# Editing a nanobody against an RNA-binding protein from Thermoprotei

The site on this RNA-binding protein from Thermoprotei posed a problem of mixed chemistry. Across its helices and strands, valine, isoleucine and methionine lay among acidic and basic side chains. A binder had to cover the nonpolar groups without leaving their charged neighbours cut off from both water and polar partners.

Target sequence: MSTMWMGEENTMQKKSRKVKEAIQGKAHVNIGKQGITENVIREIERRLDDEEVIKVRVLRSFKRASGREIEDIAEEVAEKVNARVVDVRGNVFVLVKIKSRRK

Starting nanobody: QVQLQESGGGLVQAGGSLRLSCAASGSISYIFLMGWYRQAPGKQRELVAHSKASGITNYADSVKGRFTISRDNAKNTVYLQMNSLKPEDTAVYYCNARHLDYGGEEVSYWGQGTQVTVSS

In silico complex, binder last:
């Protein structure tokens, strides 16, 4: 059995486990009434660099003020931080880091 | 794990209208893109319209102004309102849904297709 096969399985299993844990855990970052600010984006980028997978909560104050759907907010954040959205539930979403090409 | 159930096809005269529906069911967390493709006899399957969960839509040039895609994220359902139908719209219409699995890989699902026939 090649080490490449076992390595690939372990990597996918670890990422899937991190996503499941994030779905069940507390949000890593909140987006409040000030919205998708530069500071929030930098914090999300930093947490993704550290954790690879994070959960973000959109506070009701922002959602009501903006009138935006959670899916719209999630996709904007994902694009700005170079990540993908893998789960959306209520007012929370889970991001997975895209491997960086060059910063 | 995901099943797509299409409905709304049929026979209609040129100038008429039809509304297609496609509901996704099964073990689904987040479908980032849903859409419609069509395939006429002797031709390749082509995009008709798609809708991102964010609300962004895209249309083939041949249907712009006549077809409207809409989406209900809560029901994981996409609709295609087809107005001013022409005989050249005759095709099997297929629903498509795309999501990321938790390993980060893109997964695509297709419906079985629904026939739309537009007579002169």
């Amino acid at each position: 059995m090649s080490t490449m096969w076992m390595g690939e399985e372990n990597t996918m299993q670890k990422k899937s486990r991190k996503v499941k844990e994030a779905i069940q855990g507390k949000a890593h970052v909140n987006i409040g009434k000030q919205g998708i600010t530069e500071n929030v984006i930098r914090e999300i980028e930093r947490r993704l660099d550290d954790e690879e997978v994070i959960k973000v909560r959109v506070l009701r104050s922002f959602k009501r003020a903006s009138g935006r759907e959670i899916e719209d907010i999630a996709e904007e954040v994902a694009e700005k931080v170079n990540a993908r959205v893998v789960d959306v539930r209520g007012n929370v979403f889970v991001l997975v880091k895209i491997k960086s090409r060059r910063k | 794990q995901v099943q797509l159930q299409e409905s709304g096809g049929g026979l209609v005269q040129a100038g008429g209208s039809l509304r297609l529906s496609c509901a996704a069911s099964g073990s689904i967390s987040y479908i980032f893109l849903m859409g419609w493709y069509r395939q006429a006899p002797g031709k390749q399957r082509e995009l008709v319209a798609h809708s991102k969960a964010s609300g962004i839509t895209n249309y083939a040039d041949s249907v712009k102004g006549r077809f409207t895609i809409s989406r209900d994220n809560a029901k994981n359902t996409v609709y295609l309102q087809m107005n001013s139908l022409k005989p050249e719209d005759t095709a099997v219409y297929y629903c498509n849904a795309r999501h990321l699995d938790y390993g980060g890989e893109e997964v695509s699902y297709w419906g079985q297709g629904t026939q739309v026939t537009v007579s002169s």

Numbering is sequential along each chain and follows no antibody scheme. Every structure and outcome here was computed, and none was measured in an experiment.

In the starting model, the binder's CDR1 loop met a target strand through S29 and Y30. Y30 also reached the target's helical residues E71 and E75, alongside the binder's A53 and S54 in CDR2 and N73 in the framework. CDR3 placed L100 on the strand and Y102 against another helix. Each round edited the best design so far, called the parent.

Round 1. The edits were I56S/D101G. The binder's I56, in CDR2, had no stable contact, and D101, in CDR3, only grazed target V86. The pair was predicted to improve binding and became the parent. S56 likewise found no partner and G101 still grazed V86, so the contacts did not explain the gain.

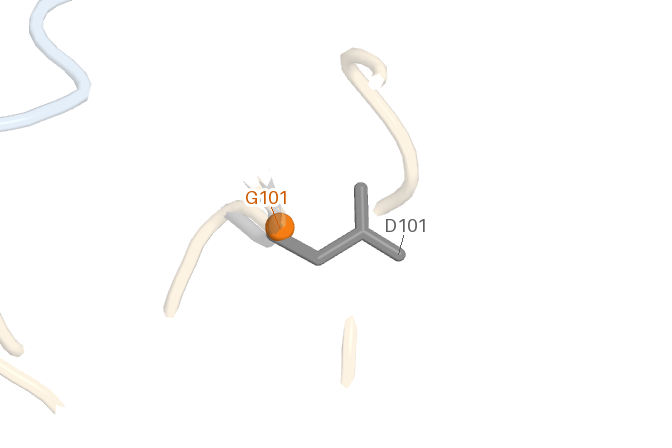
D101G is shown with the old side chain gray and the new residue orange; target residues, blue in close-ups, are too distant to appear here. Throughout, dashed lines are the polar contacts of just the one model drawn; the text follows the consensus of the predictions, so the two can differ.

Round 2. L100D/G104D put two acids into CDR3, where L100 had rested on target R84 and V86, and G104 had brushed target K15. This was expected to reduce affinity sharply, and the parent stayed. No reliable binding arrangement emerged. Aspartate might have complemented the nearby positive charges, but it probably could not replace leucine's nonpolar surface.

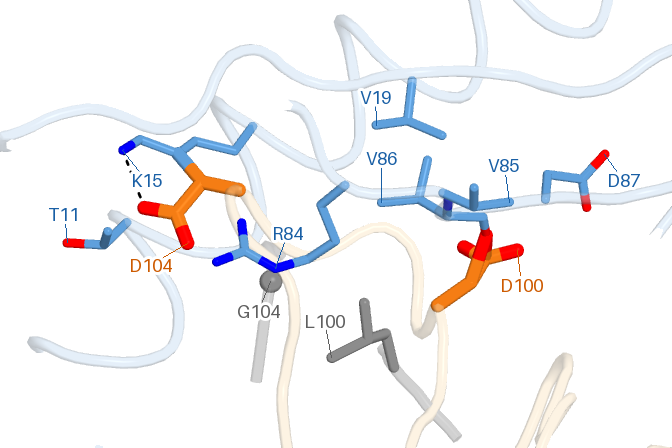
L100D/G104D is shown with target K15, R84 and V86.

Round 3. Next came S29H/Y102Q. In the parent, S29 and Y102 both hydrogen-bonded to target D87, and Y102 lay against target S16, V19, K20, I23 and V86. The edits were predicted to be very damaging and were dropped. The variant could not be placed with confidence. Losing the broad aromatic contact was a plausible cause, although histidine may have contributed.

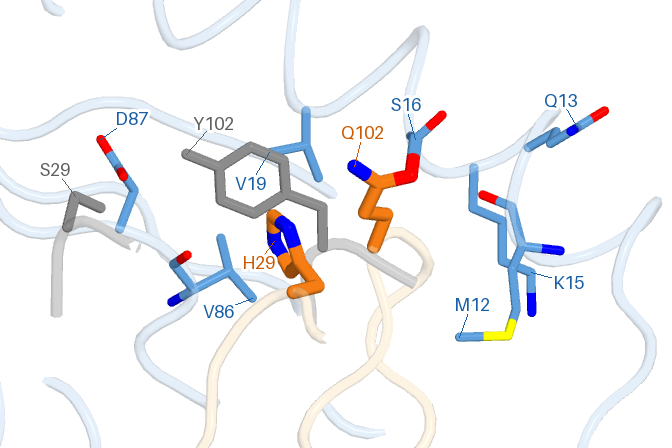
S29H/Y102Q appears with target S16, V19, V86 and D87.

Round 4. L100R/Y102L replaced the leucine on target R84 and V86 and the tyrosine spanning helix and strand. Predicted binding was greatly impaired, so the parent was kept. R100 formed a salt bridge with target E75, touched R84 and hydrogen-bonded to the V85 backbone, while L102 reached only target S16 and V19. Binder Y30 traded target E71 for V86, and binder S54 left target E75. The new polar links apparently could not repay the lost packing.

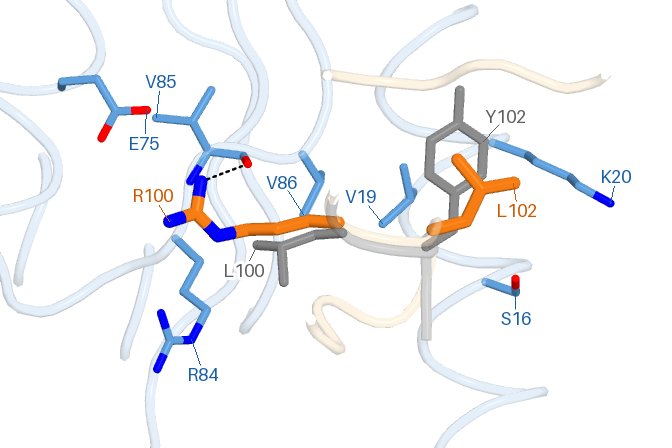
L100R/Y102L is drawn with target S16, V19, E75, R84 and V85.

Round 5. S29D/L100I altered the serine bonded to target D87 and the leucine on target R84 and V86. A large loss of affinity was expected, and neither edit was retained. The modelled complex was uncertain. D29 may have repelled target D87, and isoleucine, which branches closer to the backbone than leucine, may have fitted differently.

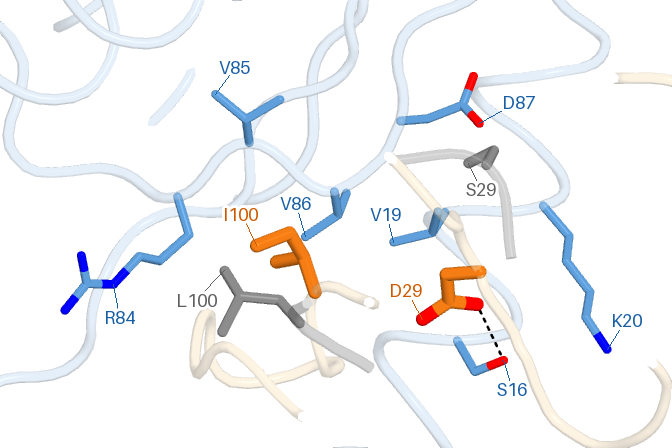
S29D/L100I is shown with target R84, V86 and D87.

Round 6. In S29D/G101L, the same edit at target D87's partner accompanied replacement of the glycine grazing target V86. The combination was predicted to impair binding severely and was set aside. No dependable contacts could be read. Repulsion between the two aspartates was again plausible, but leucine could also have crowded or stiffened CDR3.

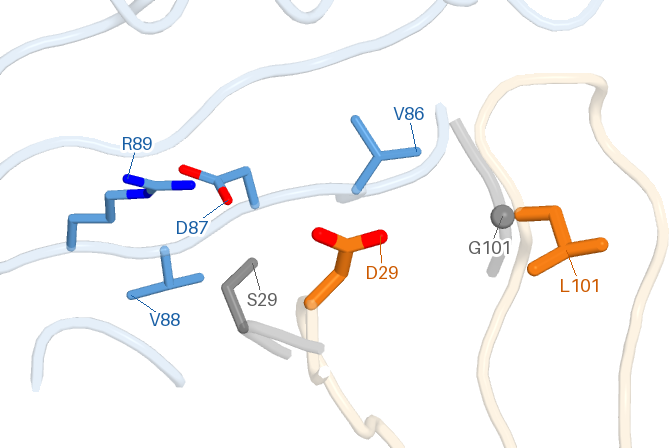
S29D/G101L is laid onto the parent's pose beside target V86, D87 and R89.

Round 7. Y30K/L100D placed charges at two packing positions. Y30 had contacted target E71, V85, D87 and V88 and hydrogen-bonded to E75, while L100 had covered target R84 and V86. Expected affinity fell steeply, leaving the parent in place. The variant had no convincing placement. Although each new charge had an opposite charge nearby, that attraction probably could not substitute for fitted nonpolar surface.

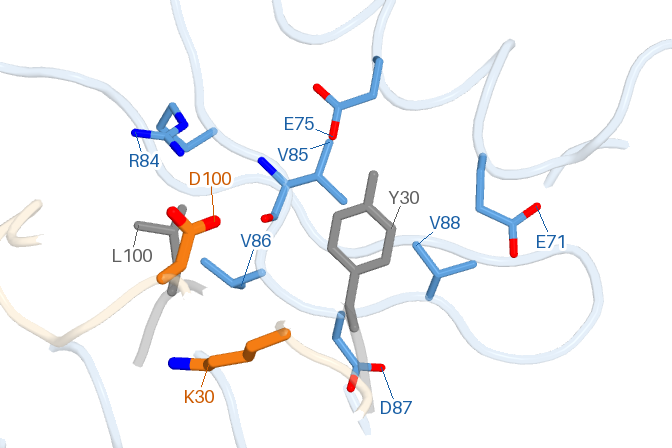
Y30K/L100D is laid onto the parent's pose with target E71, E75, R84 and V86.

Round 8. A53R/Y102E changed the alanine touching target E71 and the tyrosine lying across target V19, I23 and their neighbours. It was predicted to be highly damaging and was discarded. The binding geometry was unresolved. Glutamate probably suited that nonpolar patch poorly, especially near target D87, and the arginine's effect could not be separated.

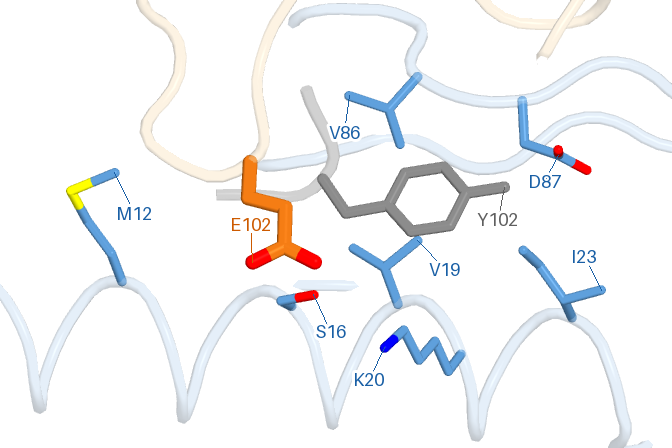
Y102E is laid onto the parent's pose among target V19, K20, I23 and D87.

Round 9. Y30G/G101K removed the ring between the target's acidic helix and strand, and added a long side chain where glycine had skimmed target V86. The prediction was for much weaker binding, so the parent remained. No trustworthy complex was obtained. Glycine could supply neither Y30's packing nor its hydroxyl, a likely cost whatever K101 did.

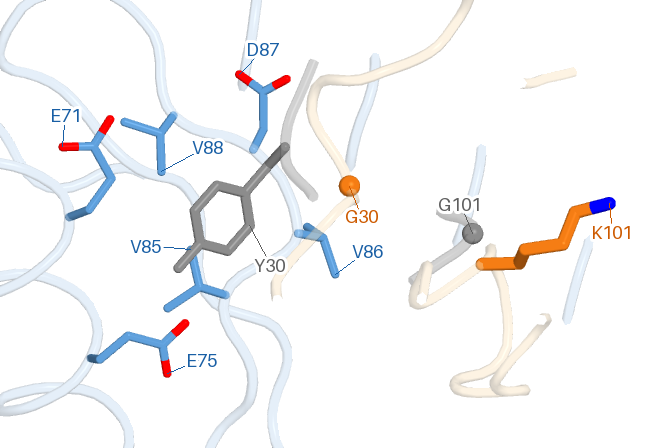
Y30G/G101K is laid onto the parent's pose near target E71, E75, V85 and V86.

Round 10. L100I/E106R edited two partners of target R84: L100 had packed against it and V86, while E106 had formed a salt bridge with it. The pair was expected to reduce affinity greatly and was not kept. Its placement was uncertain, but reversing the charge at 106 plausibly turned attraction into repulsion. Isoleucine's own effect remained unknown.

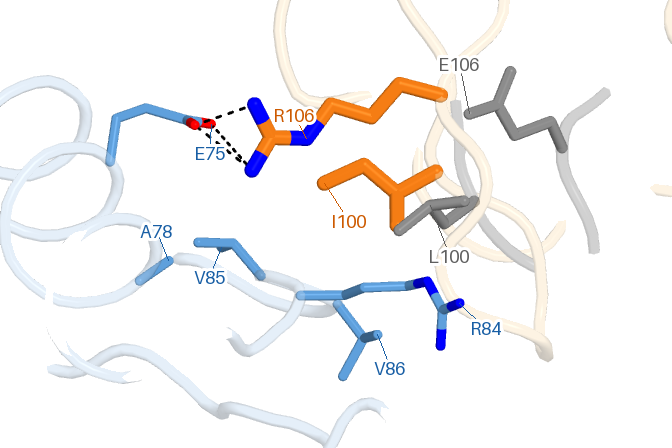
L100I/E106R appears with target E75, R84 and V86.

Round 11. S29R/S54H enlarged two binder serines, the first bonded to target D87 and the second resting on target E75. These edits were predicted to impair binding markedly, and the parent stood. H54 still met E75, but R29 only brushed target D87 and R89, and binder Y102 lost its bond to D87. Arginine may have been too long to reproduce serine's close hydrogen bond.

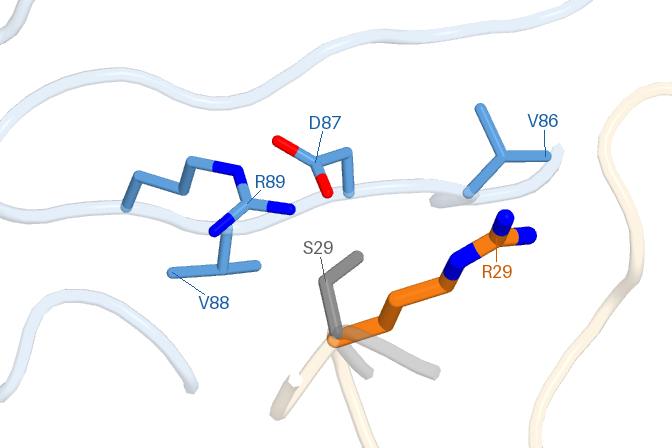
S29R is shown beside target V86, D87, V88 and R89.

Round 12. Y102W/E105D kept each residue's chemical class. Y102 had joined the target helix to V86 and D87, and E105 had lightly touched target M12. The variant was expected to reduce affinity, though less drastically than the preceding edits, and was dropped. W102 retained the helix contacts but lost V86 and the D87 bond. D105 packed against M12, and binder Y30 gained packing on target E75. The larger ring perhaps fitted less well between helix and strand.

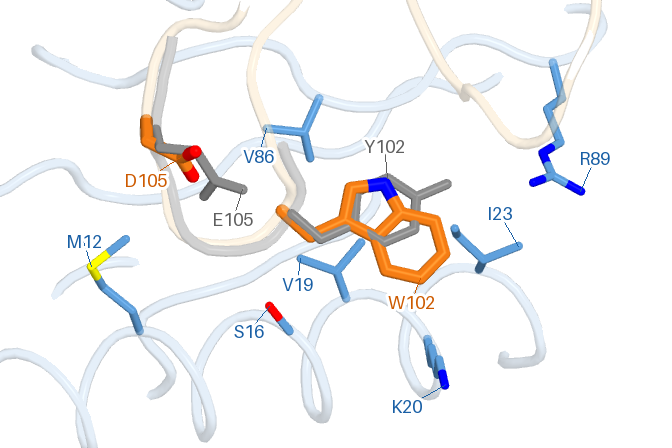
Y102W/E105D is drawn with target M12, V19, I23 and V86.

Round 13. Y30L/L100E replaced the tyrosine on the target's acidic helix and strand, together with the leucine on target R84 and V86. It was predicted to be strongly damaging and went no further. The binder adopted a different pose, with L30 against target M12, K15 and V96. E100 formed a salt bridge with target R84, touched I98 and hydrogen-bonded to the K99 backbone. The shift suggested that one or both original residues had helped set the orientation.

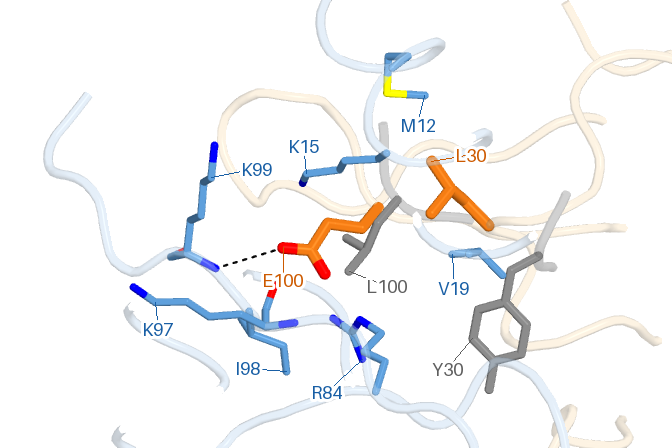
Y30L/L100E is shown with target M12, K15, R84 and I98, the parent being laid onto the new pose.

Round 14. G103A/G104S added small side chains to CDR3. G103 had made glancing contact with target M12, K15 and S16, and G104 with K15. Predicted affinity dropped substantially, and both glycines stayed. No reliable pose was found. Glycine allows backbone angles that other residues resist, so the loop may have needed that freedom at one or both positions.

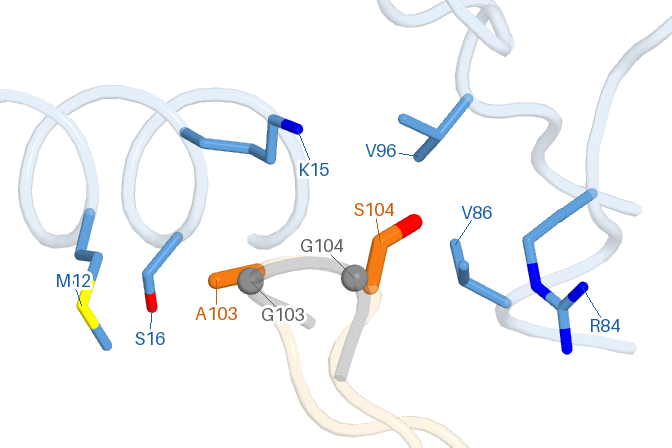
G103A/G104S appears with target M12, K15, S16 and R84.

Round 15. A53N/G103A enlarged the alanine on target E71 and the glycine near target M12, K15 and S16. This pair was predicted to impair binding heavily, so the parent continued. The model gave no secure placement. Sharing G103A with the previous round cast suspicion on that edit, without isolating it.

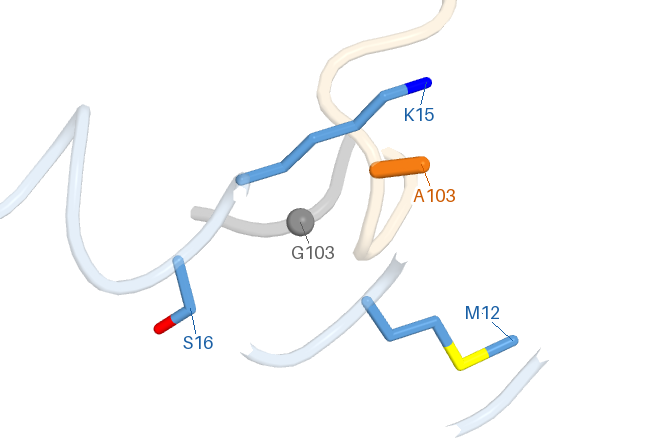
G103A is shown with target M12, K15 and S16.

Round 16. G103D/E105K put an acid at that same glycine and reversed the charge of the glutamate grazing target M12. Affinity was expected to be far lower, and the edits were abandoned. D103 kept the faint contacts with target M12, K15 and S16, while K105 packed against M12. These contacts did not account for the loss, though strain at position 103 would fit all the variants tried there.

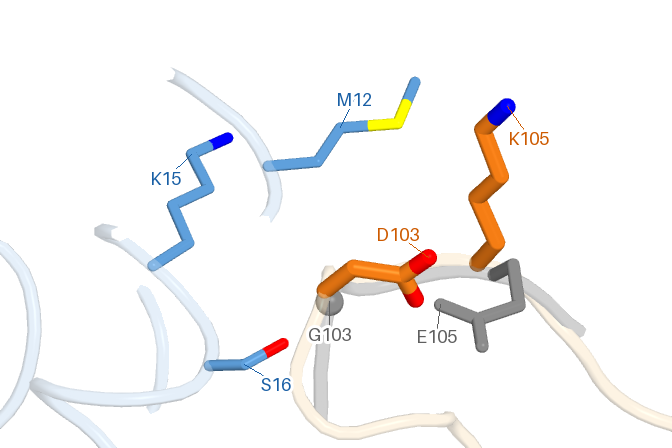
G103D/E105K is drawn beside target M12, K15 and S16.

Round 17. R98E/L100Y reversed a CDR3 charge that had no stable target contact and replaced the leucine on target R84 and V86. The pair was expected to enhance affinity and became the new parent. E98 also lacked a steady contact, and Y100 packed against R84 alone. The backbone of binder G104 gained a hydrogen bond to R84, while binder Y102 lost its bond to target D87. An aromatic ring can lie favorably against arginine, which may have helped, but E98 could also have influenced the loop's shape.

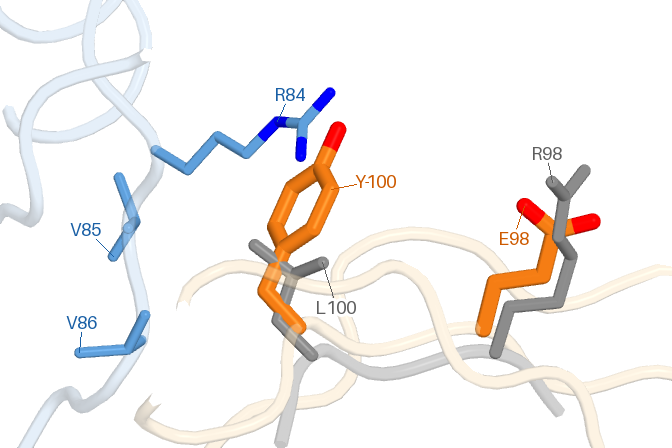
R98E/L100Y is shown with target R84, V85 and V86.

Round 18. S29K/Y100E changed the serine bonded to target D87 and the new tyrosine on target R84. It was predicted to be severely damaging, and the parent was retained. No confident arrangement resulted. As in round 7, offering opposite charges seemed a poor exchange for contacts that already fitted.

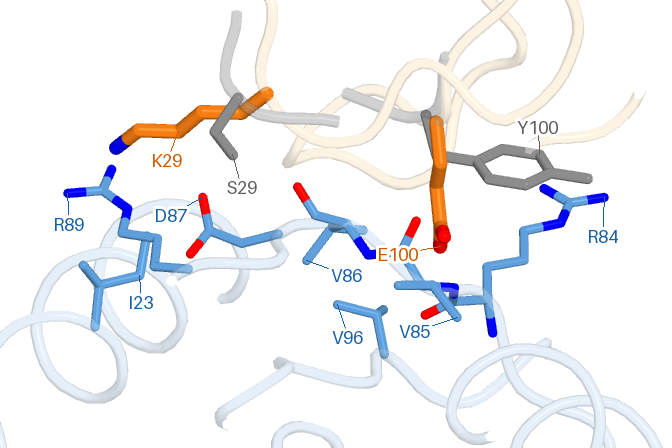
S29K/Y100E is laid onto the parent's pose near target R84, V86 and D87.

Round 19. K52R/Y102F altered a CDR2 lysine with no lasting target contact and removed the hydroxyl from the ring on target S16, V19, K20, I23 and V86. The edits were predicted to be tolerated, with essentially no change, so the parent stayed. R52 found no stable partner, and F102 preserved all of that packing. The ring therefore appeared to matter more than its hydroxyl in this parent.

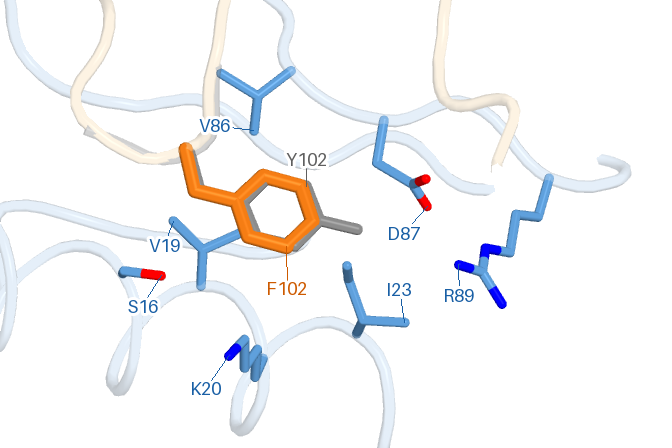
Y102F appears among target S16, V19, K20, I23 and V86.

The best design came from round 17 and carried I56S/R98E/L100Y/D101G. It was predicted to bind far better than the starting nanobody, and its interface was modelled with confidence.

Final sequence: QVQLQESGGGLVQAGGSLRLSCAASGSISYIFLMGWYRQAPGKQRELVAHSKASGSTNYADSVKGRFTISRDNAKNTVYLQMNSLKPEDTAVYYCNAEHYGYGGEEVSYWGQGTQVTVSS

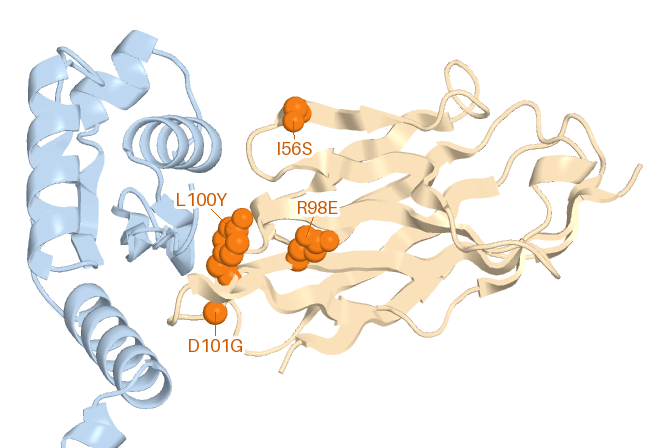
The final complex is shown with the target pale blue, the binder pale orange and the side chains that differ from the start as orange spheres.

The predictions favored an interface carried by aromatic residues at binder positions 30, 100 and 102. Y30 linked the target's acidic helix to its strand and hydrogen-bonded to target E75. Position 102 suited tyrosine or phenylalanine, either of which covered target V19 and I23 while reaching V86. Position 100 suited an uncharged packing surface against target R84, with tyrosine, accompanied by E98, preferred to leucine.

Around these anchors, the predictions favored small binder residues: serine at 29 to hydrogen-bond with target D87, A53 and S54 against the acidic helix, and glycines at 101, 103 and 104. They disfavored variants that put charges at the anchors, enlarged S29 or replaced those glycines, even where an opposite target charge lay close by. Because every edit came paired with another, these preferences for individual positions remained inferences.